The binder covered a helix near the C-terminus of its target, where leucines and isoleucines formed a nonpolar stripe between charged residues, and reached across a strand to the N-terminal helix. The target was ribosome-binding factor A from the endosymbiont GvMRE of Glomus versiforme.

Target: MLVKTNFHHARLESLYTREIALIFQKLIQQKELPLFSISYCSLSTKAENLKVYLVFTNEKDQKYLNFISKNYLPVVKKHLAKSKKFARLPKIILLLDQELKKISDLEKIIQKIQ

Starting minibinder, 83 residues: SEEEDAEEDAGLTGQEKPHRRYLRRRANRILRALRPLVDQAKASGSQAELDLMRQVLAIAIDAFAGLRRQRRQAAQLMAYLNQ

Modelled complex:
């Protein structure tokens, strides 16, 4: 049963990722937002929180991310609700993707141990 | 599996897919390096070595948050270490 539960959770996570990516692509194409991408999303175990990790083509800081969160996250939530693909929307949190840095730091730790 | 990795990337476009493959390749290399270190720590019975490897594996699980299969493999190593 745990494997079955993980498949449903993973599929829901991917569906959120795709739907949010489509909404952002539309806003970018309409010139409302500059170019950026979703690196990945992480849906909490009970599907109450969705973390959306963003990658910007130019150096952007937390200040720009906060602008998108304040001004465009309501638009994203409205589109998700209108799609009727989701029974209950999670809290959506936009974050800067730090995955490359974390992997690099971990490689350094392992090198010191070996 | 390759199928699981591809499903994970299904919502991605453009240059993000090659970037994800690059990160996944590095994560797989990390996992290959971690397995013998976990075996050594477990065989040693040393609490200090076990604690170090728990810390390293916790870091790996966090670092692989966007790489579902690789994160699961790190978590499996943690479970094995704690047996």
């Amino acid at each position: 049963m745990l494997v079955k539960t993980n498949f449903h959770h993973a599929r829901l996570e991917s569906l959120y990722t795709r739907e949010i990516a489509l909404i952002f692509q539309k806003l970018i194409q309409q010139k409302e937002l500059p170019l950026f991408s979703i690196s990945y999303c992480s849906l909490s175990t009970k599907a109450e929180n969705l973390k959306v990790y963003l990658v910007f083509t130019n150096e952007k800081d937390q200040k720009y991310l906060n602008f998108i969160s304040k001004n465009y996250l309501p638009v994203v939530k409205k589109h998700l609700a209108k799609s009727k693909k989701f029974a209950r929307l999670p809290k959506i949190i936009l974050l800067l993707d730090q995955e490359l840095k974390k992997i690099s730091d971990l490689e350094k730790i392992i090198q010191k141990i070996q | 599996s390759e199928e699981e990795d591809a499903e994970e990337d299904a919502g991605l476009t453009g240059q993000e897919k090659p970037h994800r493959r690059y990160l996944r390749r590095r994560a797989n290399r990390i996992l290959r390096a971690l397995r013998p270190l976990v075996d050594q720590a477990k065989a040693s019975g040393s609490q200090a070595e076990l604690d170090l490897m728990r810390q390293v594996l916790a870091i790996a699980i966090d670092a692989f948050a966007g790489l579902r299969r690789q994160r699961r493999q790190a978590a499996q190593l943690m479970a094995y270490l704690n047996q």

The binder's second and third helices lay against target Ile103, Leu106, Ile110 and Ile113, flanked by salt bridges. Each round made swaps in the template, the best design so far. All structures and effects on binding described here came from computation, not experiment.

## Round 1: A33I and A65K

Given A33I and A65K, the variant was expected to match the template in binding. Ile33, on the second helix, made fuller contact with target Gln114, while loop residue Lys65 brought a positive charge near target Lys102. Packing and repulsion may have cancelled, and neither swap was kept.

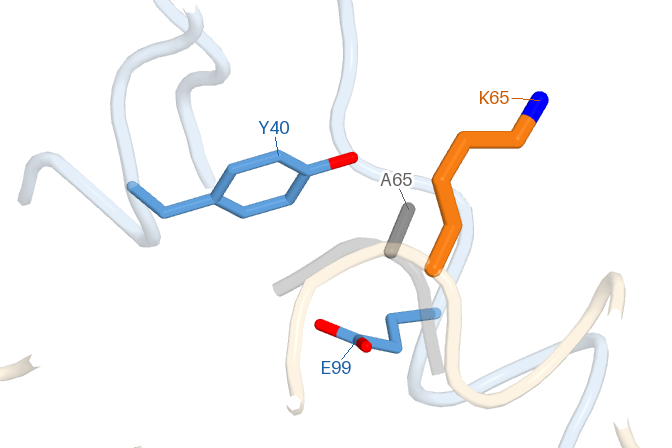
A65K beside target Tyr40 and Glu99, with the old side chain gray, the new one orange and target residues blue. Throughout, dashed lines are the polar contacts of just the one model drawn; the text counts only contacts that most of the models share.

## Round 2: I30V

Once I30V was introduced, the predicted interaction was essentially unaltered. The shorter valine lost target Glu107 but still met Leu106 and Ile110, which may have been the contacts that mattered. Ile30 stayed.

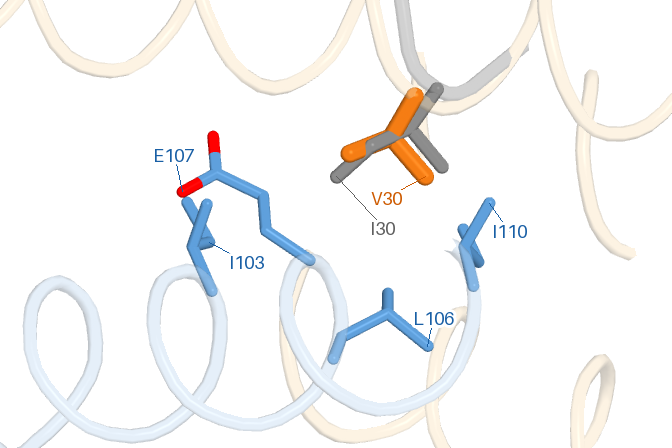
I30V among target Ile103, Leu106, Glu107 and Ile110.

## Round 3: R68K

With R68K installed, the design was predicted to be a superior binder and became the template. On the fourth helix, lysine preserved arginine's salt bridge to target Glu13 but left Ala10. The benefit may have arisen elsewhere, as binder Arg20 settled against target Ser39 and hydrogen-bonded to its backbone.

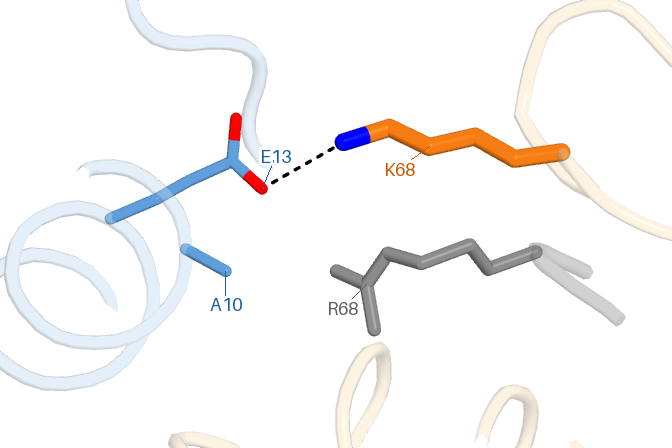
R68K near target Ala10 and Glu13.

## Round 4: G11L and L37M

Given G11L and L37M, the variant was expected to bind better than the template, and both were adopted. Flexible Met37 retained leucine's contact with target Ile113 and reached Gln114, whereas loop residue Leu11 lost glycine's backbone hydrogen bond to target Arg18. Binder His19 engaged target Tyr40 and Asp97 as binder Arg20 released Ser39. Neither swap could be credited alone.

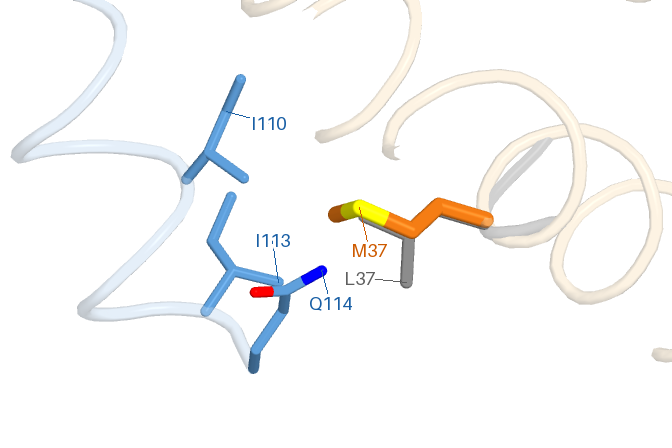
L37M by target Ile110, Ile113 and Gln114, with the old binder superposed on the new pose.

## Round 5: P18R

Once P18R was introduced, the modelled interaction strengthened, and the swap was kept. Neither residue touched the target consistently. Removing proline may have relaxed the start of the second helix, where binder Gln15 now formed hydrogen bonds with target Glu13, Thr17 and Cys41.

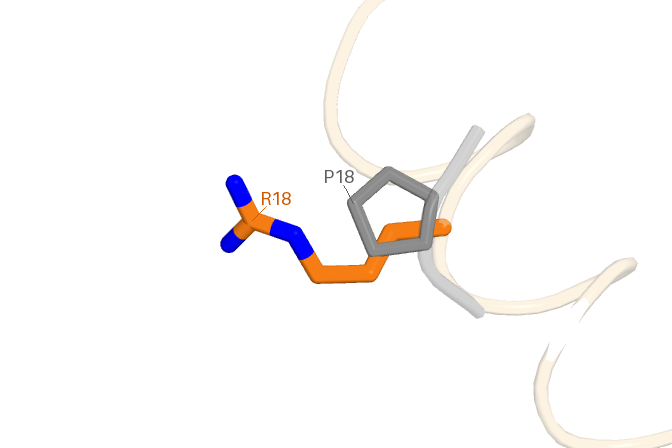
P18R, with no target residue close enough to draw.

## Round 6: G66S

With G66S installed, the design was computed to be an equivalent binder. The loop glycine had only grazed target Glu99, while serine hydrogen-bonded to it. Competition from water may have offset that bond, and Gly66 remained.

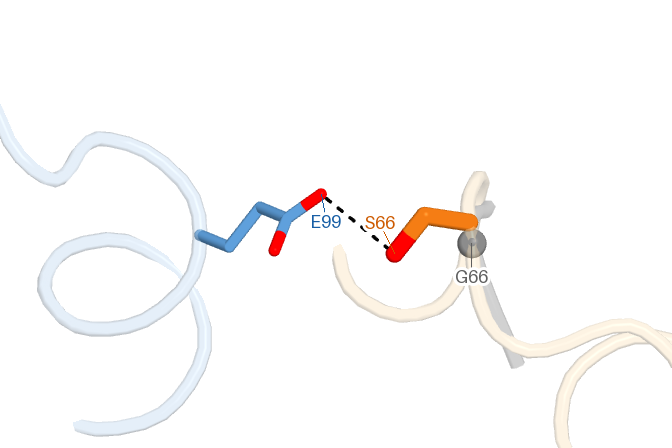
G66S next to target Glu99.

## Round 7: M37L

Given M37L, the variant was expected to bind about as well as the template. Both side chains rested on target Ile113. Met37 stayed, although this reversal suggested that methionine was not needed to sustain the gain of round 4.

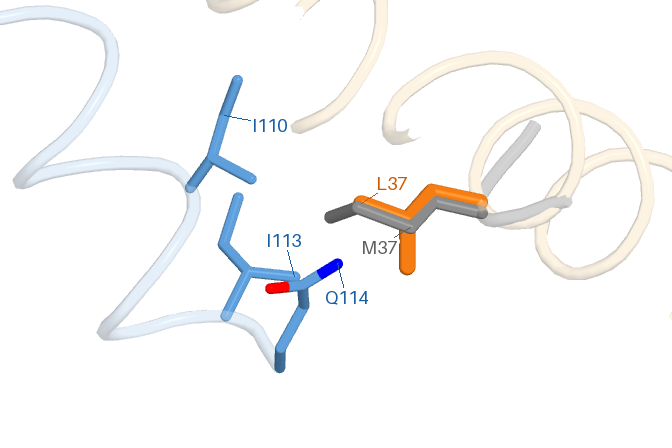
M37L facing target Ile110, Ile113 and Gln114.

## Round 8: M37Y

Once M37Y was introduced, predicted binding held steady. Tyrosine maintained the contact with target Ile113 and added Gln114, so the end of the target helix appeared to accept a ring without rewarding it. The swap was dropped.

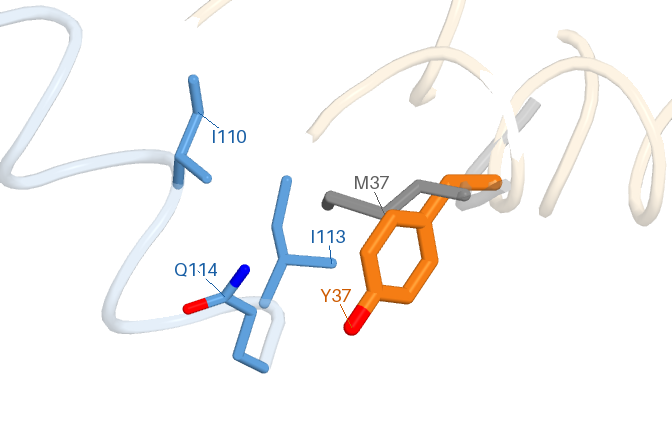
M37Y alongside target Ile110, Ile113 and Gln114.

## Round 9: E2A, Q15G, R29P and P36V

With E2A, Q15G, R29P and P36V installed, the design was predicted to bind more tightly, and all four went forward. Gly15 gave up glutamine's bonds to target Thr17 and Cys41 but kept the backbone bond to Glu13. Binder Thr13 gained target His9 and Glu13, perhaps helped by glycine's flexibility, and binder His19 met target Glu99.

Pro29 lost arginine's glancing contact with target Glu107, binder Arg26 left target Ile103, and positions 2 and 36 had no lasting contact before or after. The separate contributions were unresolved.

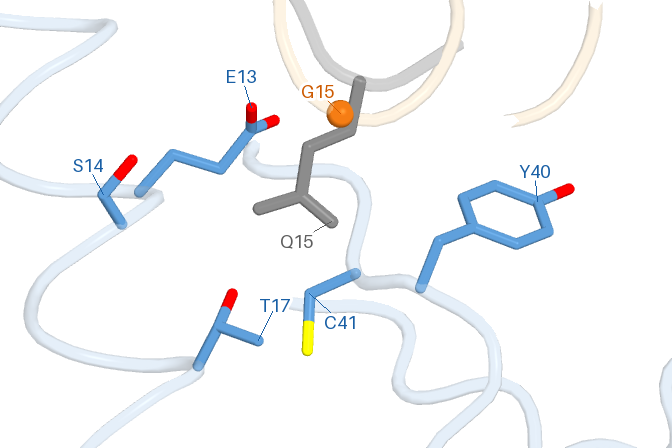
Q15G amid target Glu13, Ser14, Thr17, Tyr40 and Cys41.

## Round 10: G15Q, L34F, I59V and A60L

Given G15Q, L34F, I59V and A60L, the variant was expected to fall short of the template in binding and was discarded. Gln15 recovered target Thr17 and Cys41 but lost the backbone bond to Glu13. Phe34 still met target Ile110, Val59 lost Ile109, and Leu60 pressed on Leu106, which alanine had only brushed.

Binder Val56 picked up target Ile109, but Met37, Asp62 and Phe64 lost their packing against target Ile113, Lys102 and Leu106, respectively. Added bulk may have shifted the helices, though no single swap could be blamed.

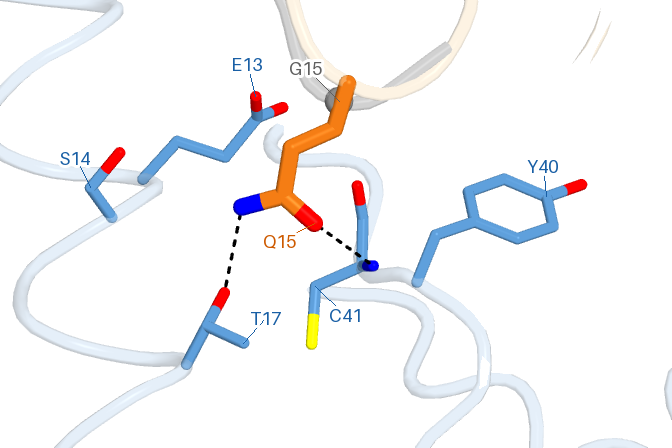
G15Q with target Glu13, Ser14, Thr17, Tyr40 and Cys41.

## Round 11: I59F

Once I59F was introduced, the computed interaction persisted much as before. From the third helix, phenylalanine covered target Leu106 and Ile109 as isoleucine had, and also reached Asp105. A carboxylate probably offered the ring little, and Ile59 was retained.

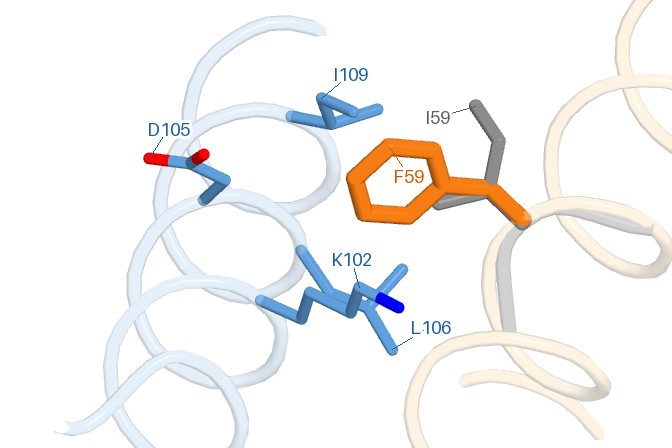
I59F against target Lys102, Asp105, Leu106 and Ile109.

## Round 12: A75Q

With A75Q installed, the design was modelled as a comparable binder. Neither side chain at this fourth-helix position held a target contact, which likely explained the indifference. The template stood.

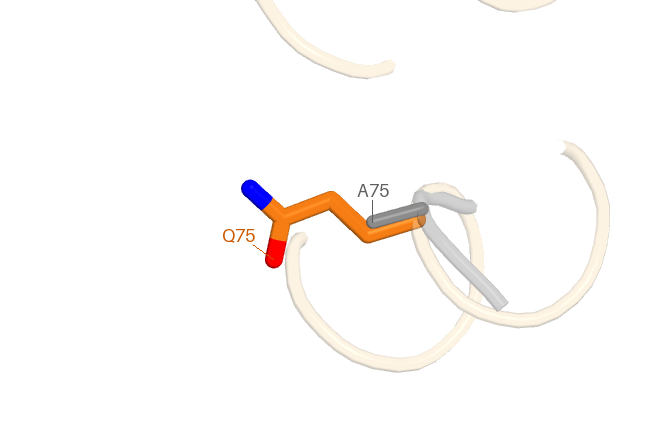
A75Q, with no target residue near enough to show.

## Round 13: G15F, Y22I, I30E and A63L

Given G15F, Y22I, I30E and A63L, the variant was expected to bind far worse than the template and was rejected. It could not be placed reliably on the target, so its contacts were unknown. Previously, Gly15 had bonded to target Glu13, Tyr22 had met Leu100, Ile30 had covered Leu106, Glu107 and Ile110, and Ala63 had touched Lys102. A glutamate facing nonpolar and acidic residues was a plausible cause, but so was crowding at binder position 15 or 63.

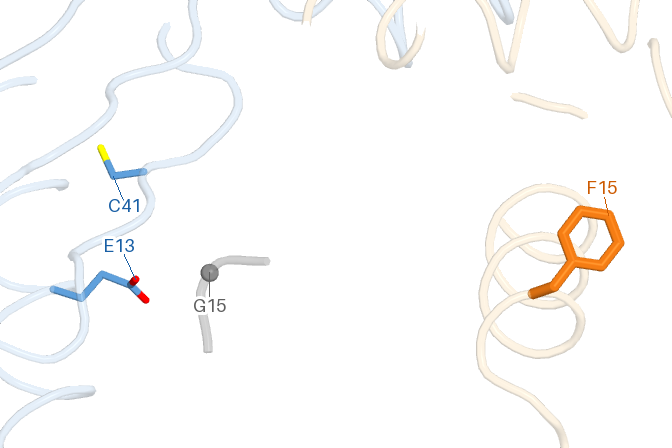
G15F near target Glu13 and Cys41, with the variant superposed on the earlier design's pose.

## Round 14: Y22F

Once Y22F was introduced, predicted affinity stayed about level. Either ring lay on target Leu100 from the second helix, suggesting that the hydroxyl contributed little. Tyr22 remained.

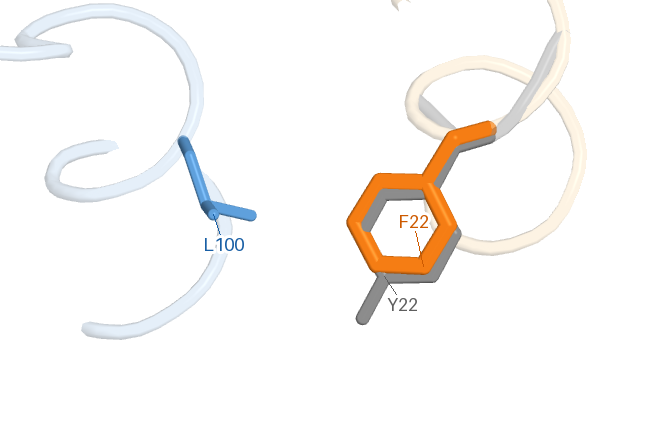
Y22F beside target Leu100.

## Round 15: L52F

With L52F installed, the design was predicted to be an equivalent binder. On the third helix, phenylalanine met target Ile113 just as leucine had, while binder Ile59 lost target Ile109. The larger side chain found no new partner and was not adopted.

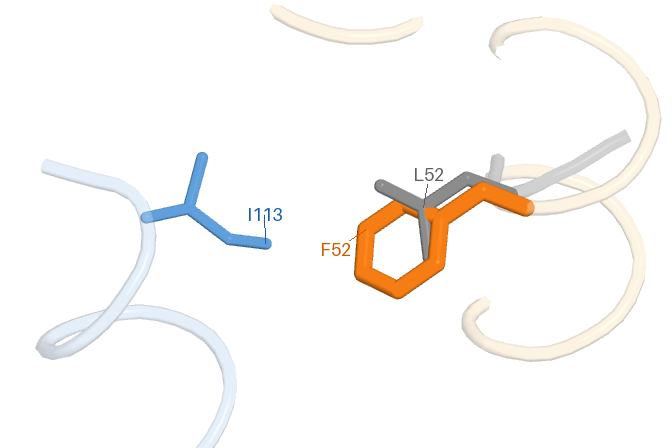
L52F next to target Ile113.

## Round 16: R20K

Given R20K, the variant was expected to equal the template in binding, and Arg20 stayed. Lysine formed a salt bridge from the second helix to target Glu99, which arginine by then scarcely reached. The cost of shedding water may have balanced the attraction.

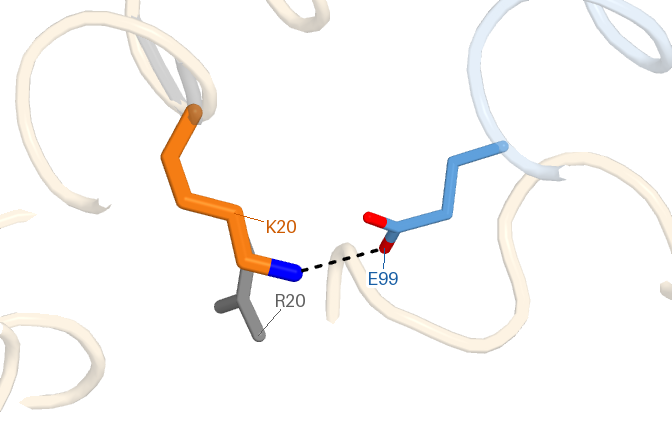
R20K facing target Glu99.

## What the target favored

The best design came from round 9 and carried E2A, G11L, Q15G, P18R, R29P, P36V, L37M and R68K. Its interface was confidently modelled, and its predicted binding far exceeded that of the start.

Final design: SAEEDAEEDALLTGGEKRHRRYLRRRANPILRALRVMVDQAKASGSQAELDLMRQVLAIAIDAFAGLKRQRRQAAQLMAYLNQ

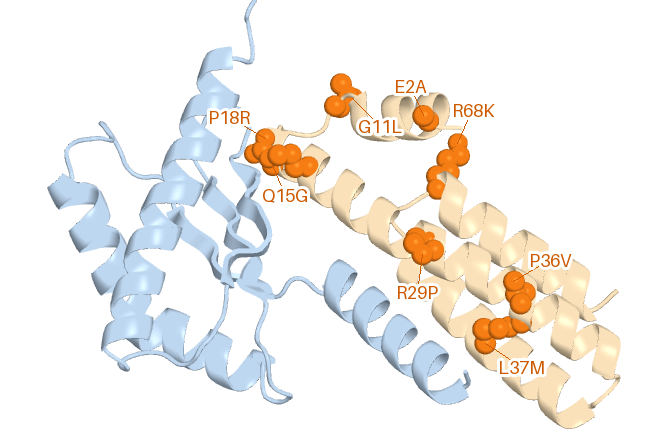
The final complex, with the target pale blue, the binder pale orange and side chains that differ from the start as orange spheres.

The predictions favored nonpolar side chains at binder positions 23, 30, 34, 37, 52, 59 and 64, covering the target stripe from Leu100 to Ile113, with either tested ring at 22. Complementary charges bordered this core, binder Arg26 pairing with target Glu107 and binder Asp62 with target Lys102. In a more polar patch, binder Thr13 and the Gly15 backbone bonded to target Glu13, while binder Glu16 and His19 lay on target Tyr40 and bonded to Ser42 and Asp97, respectively.

Every predicted gain coincided with rearranged contacts around the start of the binder's second helix, where arginine was preferred to proline at 18. Aromatic bulk at 37, 52 or 59 and extra bonds to target Glu99 brought no clear benefit. The combinations to avoid enlarged position 15 while also reshaping several core residues or placing a charge among them, although those swaps were only tested in groups.